The target is an RNA-binding protein from Eubacteriales.

Target sequence: MVIYEQGGLVKSLSGHDKNEIFVILREEGEYLYLADGKTRTSDKPKRKNKKHVQIIHVKKEELNQKLVQGLPVTDVEIKTFIRHFKREN

Starting antibody Fv (heavy chain H: and light chain L:, each numbered sequentially): VH: EVQLVESGPALVKPTQTLTLTCSFSGFSLNTNNVILSWIRQPPGKALEWLALIGVVLDKDYITYSSSLKTRLTISKDTSKSQVVLTMTNMDPVDTATYYCARSYRLSPKSPFPIDLWGRGTLVTVSS VL: QPVLTQPPSASGTPGQRVTISCSGSSSNIGAQYVSWYQQVPGTAPKLLIYGDSNRPSGVPDRFSGSKSATSASLAISGLQSEDEADYYCAAYTFNPSRPNVFGGGTKLTVL

Folding the sequences together gives this model.
């Protein structure tokens, strides 16, 4: 069973955004609300079916705690997390 | 028995600084399971969120309404089980009932809703 | 300035089903978690619905919440005279300057 945690990462498997990496803002049934802090800001997340993403087994604890509580996150935080992940992988 | 009680002056003159205290009991504010907010309601009008304090990575997390942030300061005093809001440069349009409100983890599936409101304290700013 | 729009009033007769809408944008409402609060005049608000459709303990099951991509809805079935109150939707937002946004409120009259 794949667990999609808020503040975790996924990679897109299909579409215009194939191979792009996103932070999970919210899980809703078979769908995820995703942001990259660039074209998909925290105010305008992308809705994607779980079938079209691959989970990346990393999570930013600060983002997780904010999102679980209903506290806001910034696009800078999102971009920084994705950038750091890409640099180390 | 979880409680929130607001206290402060009922009447404030224009330009004065308002200080409101929320005294809480039955829970701790030093965990990432609880958020405390201040929310106001002008007579006959809608609710307006002002500020919150919670915990992220074992540190206090604070944020303010953007339109009012230059006028607001929120702090907590753990030893007294109190949260304090100050609002500078009061104006008659700030006349409202001011509520202290707790958000608490009711479900792993959702962010914390406000599960408890204080009874509110009416603050009138004289003309 | 509310991001969430509610009708200013609604009405029904005892026993009826009434719905109250809460409108926003597709990126805001669809992605956000919605809650509903009841405020009987002269009292503090009370939580009715959280996480779009969950009822906290003590709220009757005749209250229900639902959400679409651009709006949320509170339904009250079996309307009772004590349901006469103001109803507010609220949403978590990702905006650091206003993490909680309230709708303008709906005054429900029970005829």
């Amino acid at each position: 069973m794949v667990i999609y945690e808020q503040g975790g990462l996924v990679k897109s498997l299909s579409g215009h955004d194939k191979n792009e990496i996103f932070v999970i803002l919210r899980e809703e049934g078979e769908y995820l609300y995703l942001a990259d802090g660039k074209t998909r800001t925290s105010d305008k997340p992308k809705r994607k079916n779980k079938k079209h993403v691959q989970i990346i087994h990393v999570k930013k604890e600060e983002l997780n705690q904010k999102l679980v509580q209903g506290l806001p996150v910034t696009d800078v935080e999102i971009k920084t997390f994705i950038r750091h992940f890409k640099r180390e992988n | 028995e979880v409680q929130l009680v607001e206290s402060g002056p009922a009447l404030v003159k224009p330009t004065q600084t308002l200080t409101l205290t929320c005294s809480f009991s039955g829970f701790s504010l030093n965990t990432n399971n609880v958020i405390l907010s201040w929310i106001r309601q002008p007579p006959g009008k809608a609710l307006e969120w002002l500020a919150l304090i919670g915990v992220v990575l074992d540190k206090d997390y604070i944020t303010y309404s953007s339109s009012l942030k230059t006028r607001l300061t929120i702090s907590k005093d753990t030893s007294k089980s109190q949260v304090v809001l100050t609002m500078t440069n009061m104006d008659p349009v700030d006349t409202a009932t001011y509520y202290c409100a707790r958000s608490y983890r009711l479900s792993p599936k959702s962010p914390f809703p406000i599960d408890l409101w204080g009874r509110g304290t009416l603050v009138t700013v004289s003309s | 300035q509310p991001v969430l729009t509610q009708p200013p009033s609604a009405s029904g007769t005892p026993g009826q089903r009434v719905t109250i809408s809460c409108s926003g944008s597709s990126s805001n409402i669809g992605a956000q978690y919605v809650s509903w609060y009841q405020q009987v005049p002269g009292t503090a608000p009370k939580l009715l619905i959280y996480g779009d459709s969950n009822r906290p303990s003590g709220v009757p099951d005749r209250f229900s919440g639902s959400k679409s991509a651009t709006s949320a809805s509170l339904a009250i079935s079996g309307l009772q005279s004590e349901d006469e109150a103001d109803y507010y939707c609220a949403a978590y937002t990702f905006n650091p300057s206003r993490p909680n946004v309230f709708g303008g409120g709906t005054k429900l009259t029970v005829l």

All structures here are predicted, and every binding outcome is computed from their interfaces rather than measured.

## Step 1: H:L57A/L:Y33R

Swapping in H:L57A/L:Y33R is predicted to leave the antibody a far weaker binder. In the parent sequence, H:Leu57 in CDR-H2 rests against Glu61 and Glu62 of a target helix, and its backbone hydrogen-bonds to Gln65. L:Tyr33 in CDR-L1 lies against target Arg26.

The variant cannot be placed reliably on the target. Alanine removes most of the leucine's surface, and arginine brings a positive charge up to Arg26. Either could be responsible, and neither change is kept.

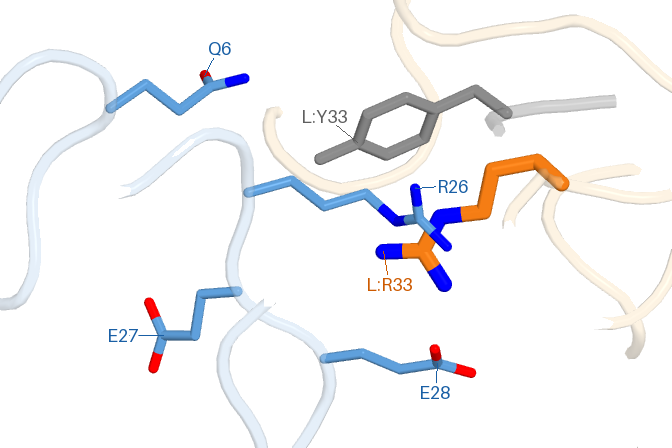
L:Y33R near target Gln6, Arg26, Glu27 and Glu28, with the old side chain in gray, the new one in orange and target residues in blue. These views use one predicted model apiece and draw its polar contacts as dashes; the text follows the consensus of the predictions, so the two can differ.

## Step 2: L:P96M

For L:P96M, the computed result is a large loss of binding relative to the parent sequence. L:Pro96 in CDR-L3 sits against target Pro72, and with methionine no dependable binding arrangement emerges. Proline offers a compact nonpolar ring and restricts the backbone, so a long, flexible replacement may disturb both the contact and the loop's shape. The proline stays.

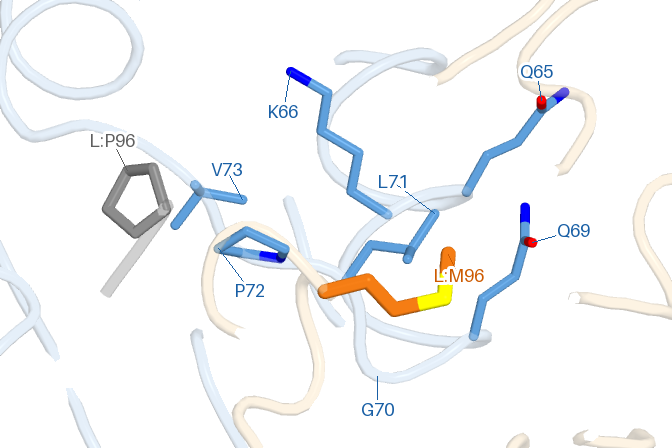
L:P96M laid onto the parent's pose, with target Gln65, Lys66 and Gln69 through Val73.

## Step 3: H:I35T/L:F94N

The modelled complex bearing H:I35T/L:F94N is likely looser than the parent's. H:Ile35 in CDR-H1 touches target Gln69 and Leu71, whereas threonine only grazes Gln69. L:Phe94 in CDR-L3 contacts target Leu25, Ser42 and Leu67. Asparagine gives up both leucines, settles against Ser42, Pro72 and Val73, and hydrogen-bonds to Ser42 and the Val73 backbone.

The new hydrogen bonds apparently do not repay the lost hydrophobic contact, though the cost cannot be divided between the changes. Both are dropped.

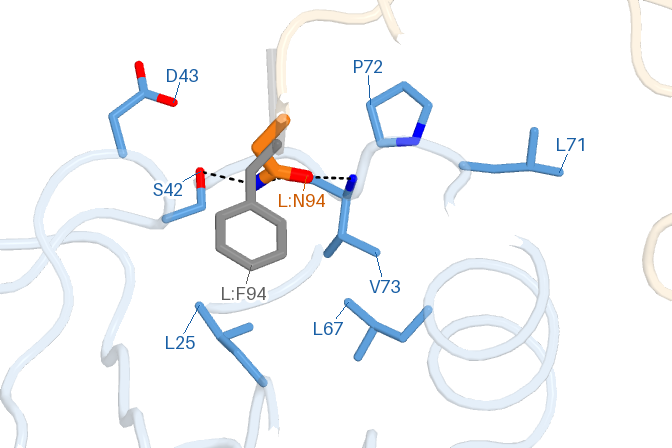
L:F94N with target Leu25, Ser42, Asp43, Leu67, Leu71, Pro72 and Val73.

## Step 4: L:N95S

With L:N95S in place, the antibody is expected to bind about the same. Asparagine and serine at this CDR-L3 position both just brush target Asp43 and Pro72. Next door, L:Phe94 trades its contact with target Ser42 for a backbone hydrogen bond to Val73. Exchanging small polar residues at the fringe seems to matter little, and the parent sequence stands.

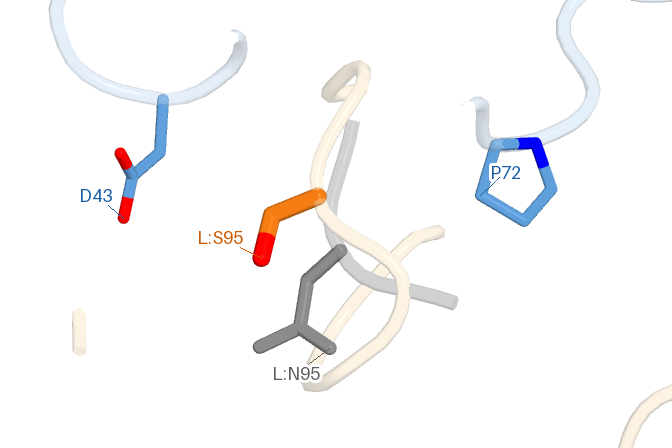
L:N95S beside target Asp43 and Pro72.

## Step 5: H:N32D

H:N32D moves predicted binding essentially nowhere. H:Asn32 in CDR-H1 makes only glancing contact with target Gln65 and Gln69, and aspartate does likewise. The two side chains are similar in shape, and the new charge finds no salt-bridge partner in these neutral glutamines. The change is not adopted.

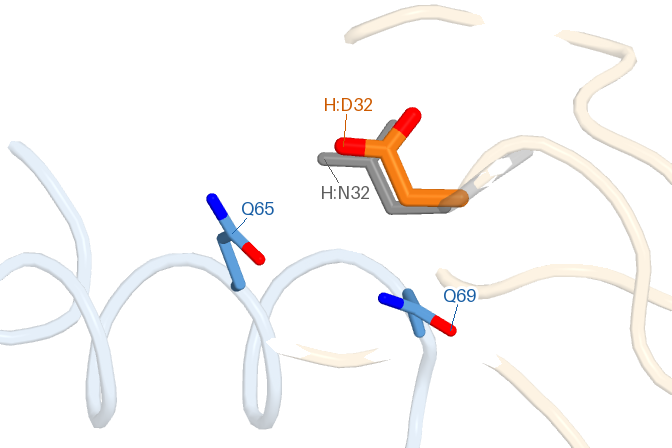
H:N32D beside target Gln65 and Gln69.

## Step 6: H:S103N/L:Y92R

For H:S103N/L:Y92R, the model expects binding to rise. Position H:103 in CDR-H3 has no persistent target contact as either serine or asparagine. L:Tyr92 in CDR-L3 lies against target Gly70 and Leu71 and hydrogen-bonds to the Leu71 backbone. Arginine keeps the Gly70 contact and bonds instead to the backbones of Gln69 and Gly70.

Here the target helix ends in a loop, and such places often expose carbonyl oxygens that suit arginine's positive, hydrogen-donating tip. Elsewhere, L:Ser27 gains contact with target Asp43 and L:Phe94 with Val73, while L:Gly30 loses its backbone bond to target Tyr33. The arginine is the more visible explanation, but it is not tested alone. Both changes enter the parent sequence.

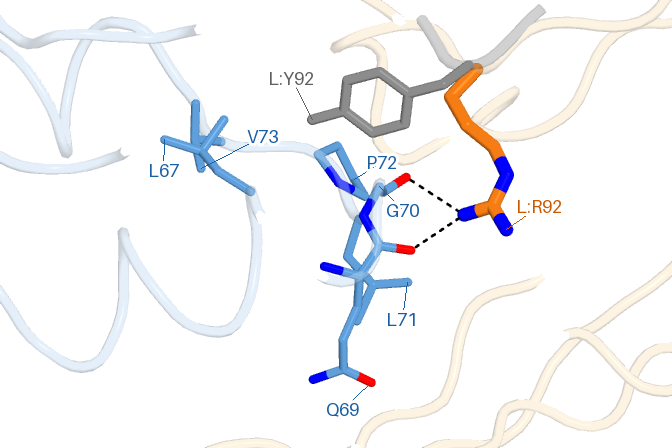
L:Y92R with target Leu67 and Gln69 through Val73.

## Step 7: L:Y33D

Introducing L:Y33D is predicted to make a much weaker binder. L:Tyr33 lies against target Arg26, so aspartate might seem to offer a salt bridge, yet the variant finds no trustworthy position on the target. The arginine in step 1 fared similarly, although it came with a second change. A reading that fits both is that Arg26 favors a broad aromatic face over either charge. The tyrosine remains.

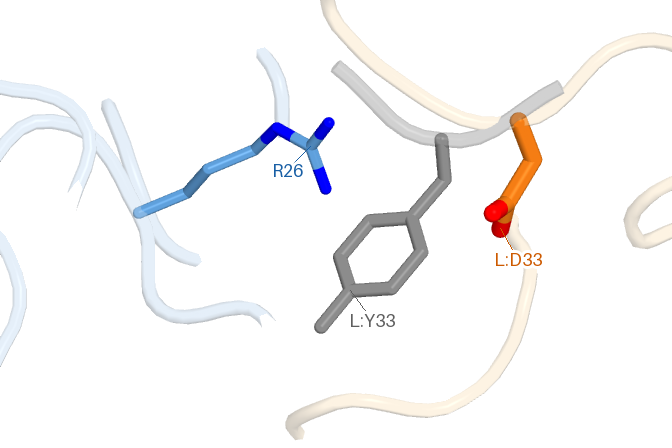
L:Y33D beside target Arg26.

## Step 8: L:G30T

The L:G30T variant comes out level with the parent sequence in predicted binding. L:Gly30 in CDR-L1 skims target Glu28 and Tyr33, while threonine hydrogen-bonds through its backbone to target Arg26 and Tyr33. Other light-chain residues gain contacts with target Asp43, Pro45 and Thr74, but the framework residue L:Lys67 loses a salt bridge to Glu28, and L:Ser27 and L:Phe94 each lose a contact. The gains and losses may simply cancel, and glycine is retained.

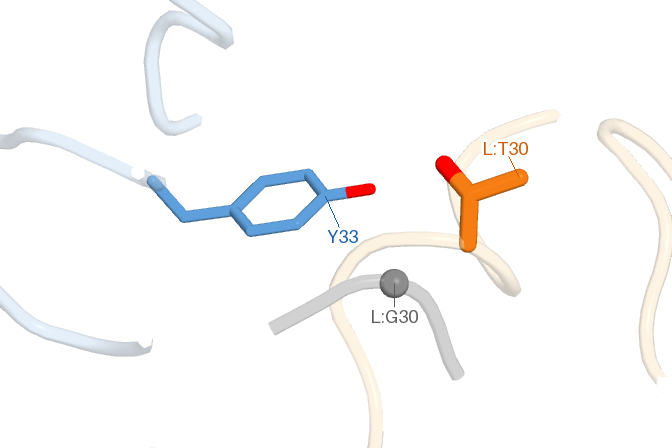
L:G30T beside target Tyr33.

## Step 9: L:Q32R

The predicted complex carrying L:Q32R is likely tighter than the parent's. L:Gln32 in CDR-L1 contributes a hydrogen bond from its backbone to target Arg26. Arginine preserves it, and also reaches target Gly70 and hydrogen-bonds to the Leu71 backbone, the partner that L:Tyr92 held before step 6. Nearby, L:Ala31 gains target Pro45 and L:Phe94 loses Leu67.

This is a single change, so the gain belongs to it. Arginine's length probably lets one residue link the target's strand at Arg26 to the loop after the helix. L:Q32R joins the parent sequence.

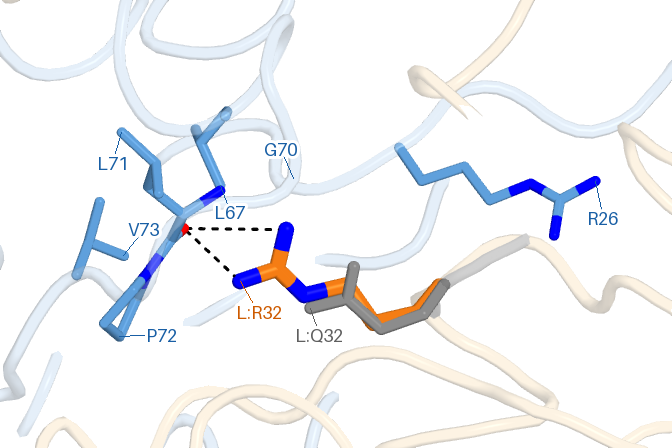
L:Q32R with target Arg26, Leu67 and Gly70 through Val73.

## Step 10: H:L52K

With H:L52K, the model suggests that the antibody binds less well. H:Leu52 in CDR-H2 nestles against target Leu71, which lysine scarcely reaches, and H:Ile35 loses its hold on Leu71 too. L:Phe94 regains target Leu67, evidently without compensating. A charged, flexible side chain seems a poor fit for this hydrophobic cluster, and the leucine is kept.

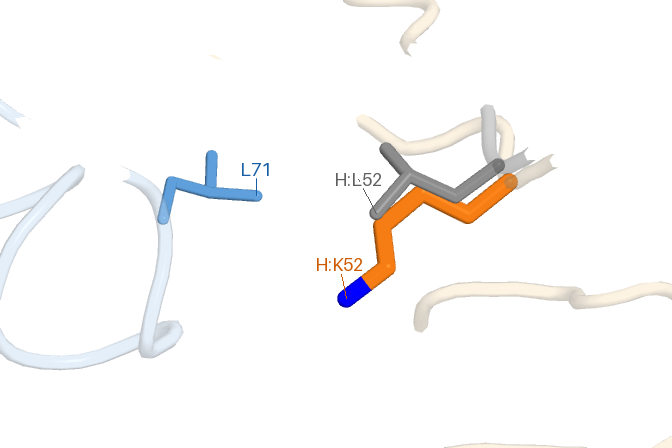
H:L52K beside target Leu71.

## Step 11: L:R32F/L:P99Y

L:R32F/L:P99Y pushes computed binding downward. Phenylalanine at L:32 leans on target Arg26 but loses the arginine's Gly70 contact and its hydrogen bonds to Arg26 and Leu71. In CDR-L3, L:Pro99 touches target Pro72, whereas tyrosine lies against Gly70 and Leu71 and bonds to the Gln69 backbone. H:Ile35 also loses target Leu71.

Removing the arginine gained in step 9 plausibly contributes, but the tyrosine's own effect is unresolved. Neither change is carried forward.

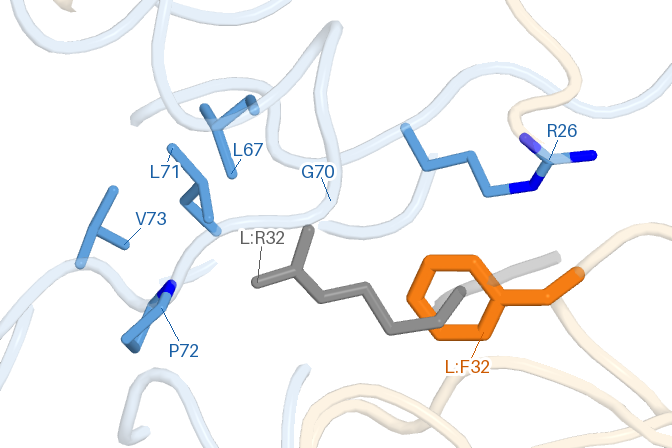
L:R32F with target Arg26, Leu67 and Gly70 through Val73.

## Step 12: H:S110D/H:F112K

For H:S110D/H:F112K, binding is expected to fall. Both positions lie in CDR-H3, and H:110 only grazes target Val68 as serine or aspartate. H:Phe112 covers target Val68 and Gln69, while lysine keeps only Gln69. Farther away, L:Ala31 loses target Tyr33 and Pro45, and the salt bridge from L:Lys67 to target Glu28 disappears.

Uncovering the nonpolar valine is a reasonable explanation, although the aspartate may share in the loss. The parent sequence is unchanged.

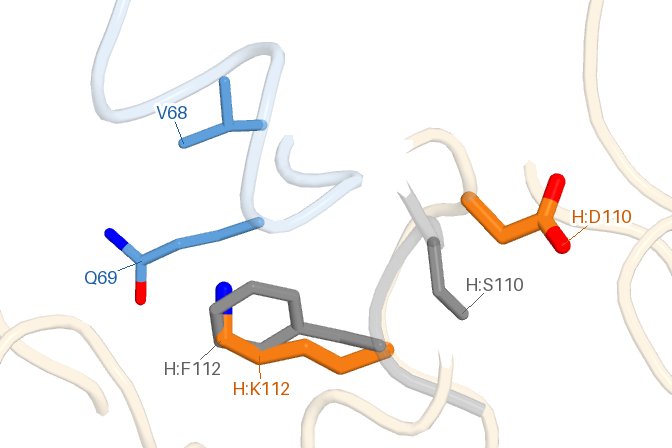
H:F112K and H:S110D beside target Val68 and Gln69.

## Step 13: H:Y61A

Substituting H:Y61A leaves a binder that is predicted to be weaker. H:Tyr61 in CDR-H2 presses against target Leu71, and alanine is too short to do more than brush it. L:Phe94 also shifts from target Val73 to Leu67. As in step 10, less nonpolar cover on Leu71 accompanies a loss, suggesting that the ring's bulk is useful. Tyrosine stays.

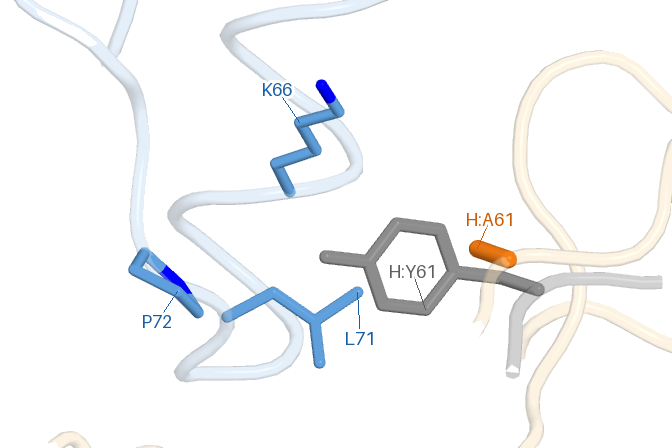
H:Y61A with target Lys66, Leu71 and Pro72.

## Step 14: L:F94D

The modelled outcome for L:F94D is a large loss of binding. L:Phe94 now spans target Leu25, Ser42 and Val73, and aspartate retains only Ser42. L:Arg32 also loses its backbone bond to target Arg26 and its contact with Gly70.

Together with the asparagine in step 3, this suggests that a small polar side chain cannot replace the ring on this largely hydrophobic patch. A negative charge near target Asp43 may add to the cost. The change is discarded.

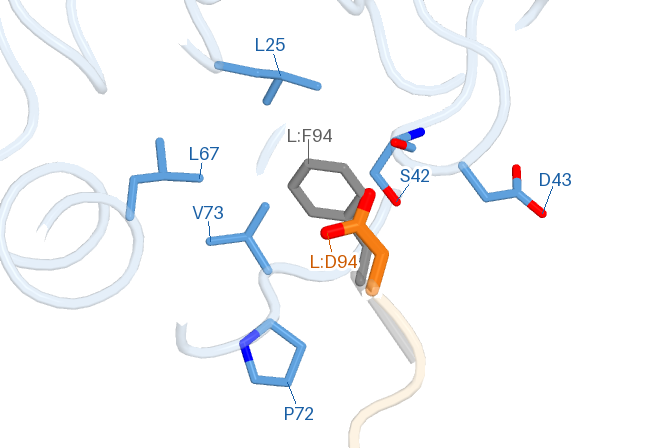
L:F94D with target Leu25, Ser42, Asp43, Leu67, Pro72 and Val73.

## Step 15: H:L52Y/L:G30A

The complex with H:L52Y/L:G30A is predicted to be far looser than the parent's. Tyrosine at H:52 still contacts target Leu71, as leucine does. Alanine at L:30 forms a backbone hydrogen bond to target Tyr33, where glycine only skims the surface. Meanwhile, L:Arg32 loses its grip on target Gly70 and the Leu71 backbone.

The contacts at the changed positions do not explain so large a drop. Threonine was tolerated at L:30 in an earlier parent, which hints at crowding by the tyrosine but does not establish it. Both changes are set aside.

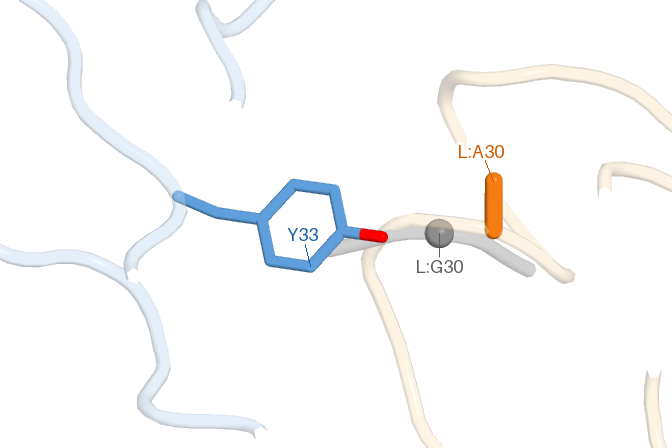
L:G30A beside target Tyr33.

## Step 16: H:S110G/L:S27L

With H:S110G/L:S27L in place, the antibody is expected to bind much worse. Glycine at H:110 grazes target Val68 as serine does, but neighboring H:Phe112 loses that valine. In CDR-L1, L:Ser27 touches target Asp43, whereas leucine moves along to Lys44 and Pro45. L:Ala31 loses Pro45, and L:Arg32 loses its backbone bond to target Arg26.

Glycine may loosen CDR-H3, and the bulkier leucine may displace CDR-L1, but the two effects cannot be separated. Neither change is kept.

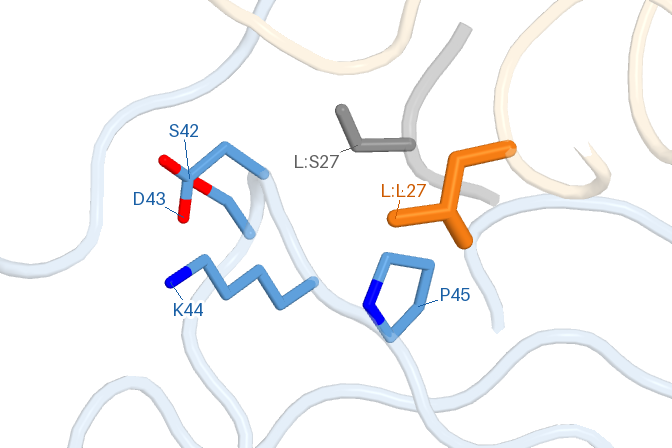
H:S110G/L:S27L is shown at L:S27L, with target Ser42, Asp43, Lys44 and Pro45.

## What the predictions favor

The best design is the parent sequence from step 9, carrying H:S103N/L:Q32R/L:Y92R. It has a confidently modelled interface and is predicted to bind far better than the starting antibody.

Final sequence: VH: EVQLVESGPALVKPTQTLTLTCSFSGFSLNTNNVILSWIRQPPGKALEWLALIGVVLDKDYITYSSSLKTRLTISKDTSKSQVVLTMTNMDPVDTATYYCARNYRLSPKSPFPIDLWGRGTLVTVSS VL: QPVLTQPPSASGTPGQRVTISCSGSSSNIGARYVSWYQQVPGTAPKLLIYGDSNRPSGVPDRFSGSKSATSASLAISGLQSEDEADYYCAARTFNPSRPNVFGGGTKLTVL

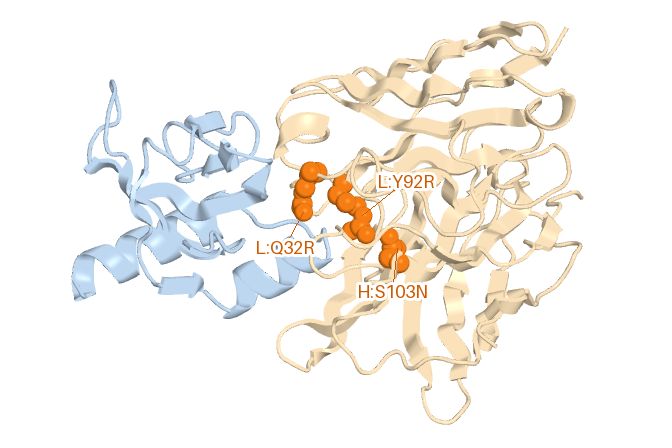
The final complex, with the target in pale blue, the binder in pale orange and side chains that differ from the start as orange spheres.

The predictions favor a binder that grips the end of the target's helix and the following loop, from Val68 to Val73. The backbone of Gln69, Gly70 and Leu71 suits long hydrogen-bond donors, supplied by L:Arg32 and L:Arg92, though only the first is tested alone. Target Leu71 calls for nonpolar cover from H:Leu52 and H:Tyr61, with H:Ile35 alongside.

Rings are favored around this center: L:Phe94 on target Leu25 and Val73, L:Pro96 on Pro72, and L:Tyr33 on Arg26, which also forms a salt bridge with L:Asp52. H:Phe112 on target Val68 and H:Leu57 along the helix appear worth keeping, on the evidence of paired changes only. The fringe positions H:32, L:30 and L:95 accept the modest substitutions tried, without predicted benefit.

The changes to avoid are those that put charged or short side chains in place of the hydrophobic and aromatic contacts, even opposite a complementary charge, or that replace L:Pro96 with a flexible residue. New hydrogen bonds do not guarantee a predicted gain, and the arginines that help here add theirs while most of the nonpolar contacts stay intact.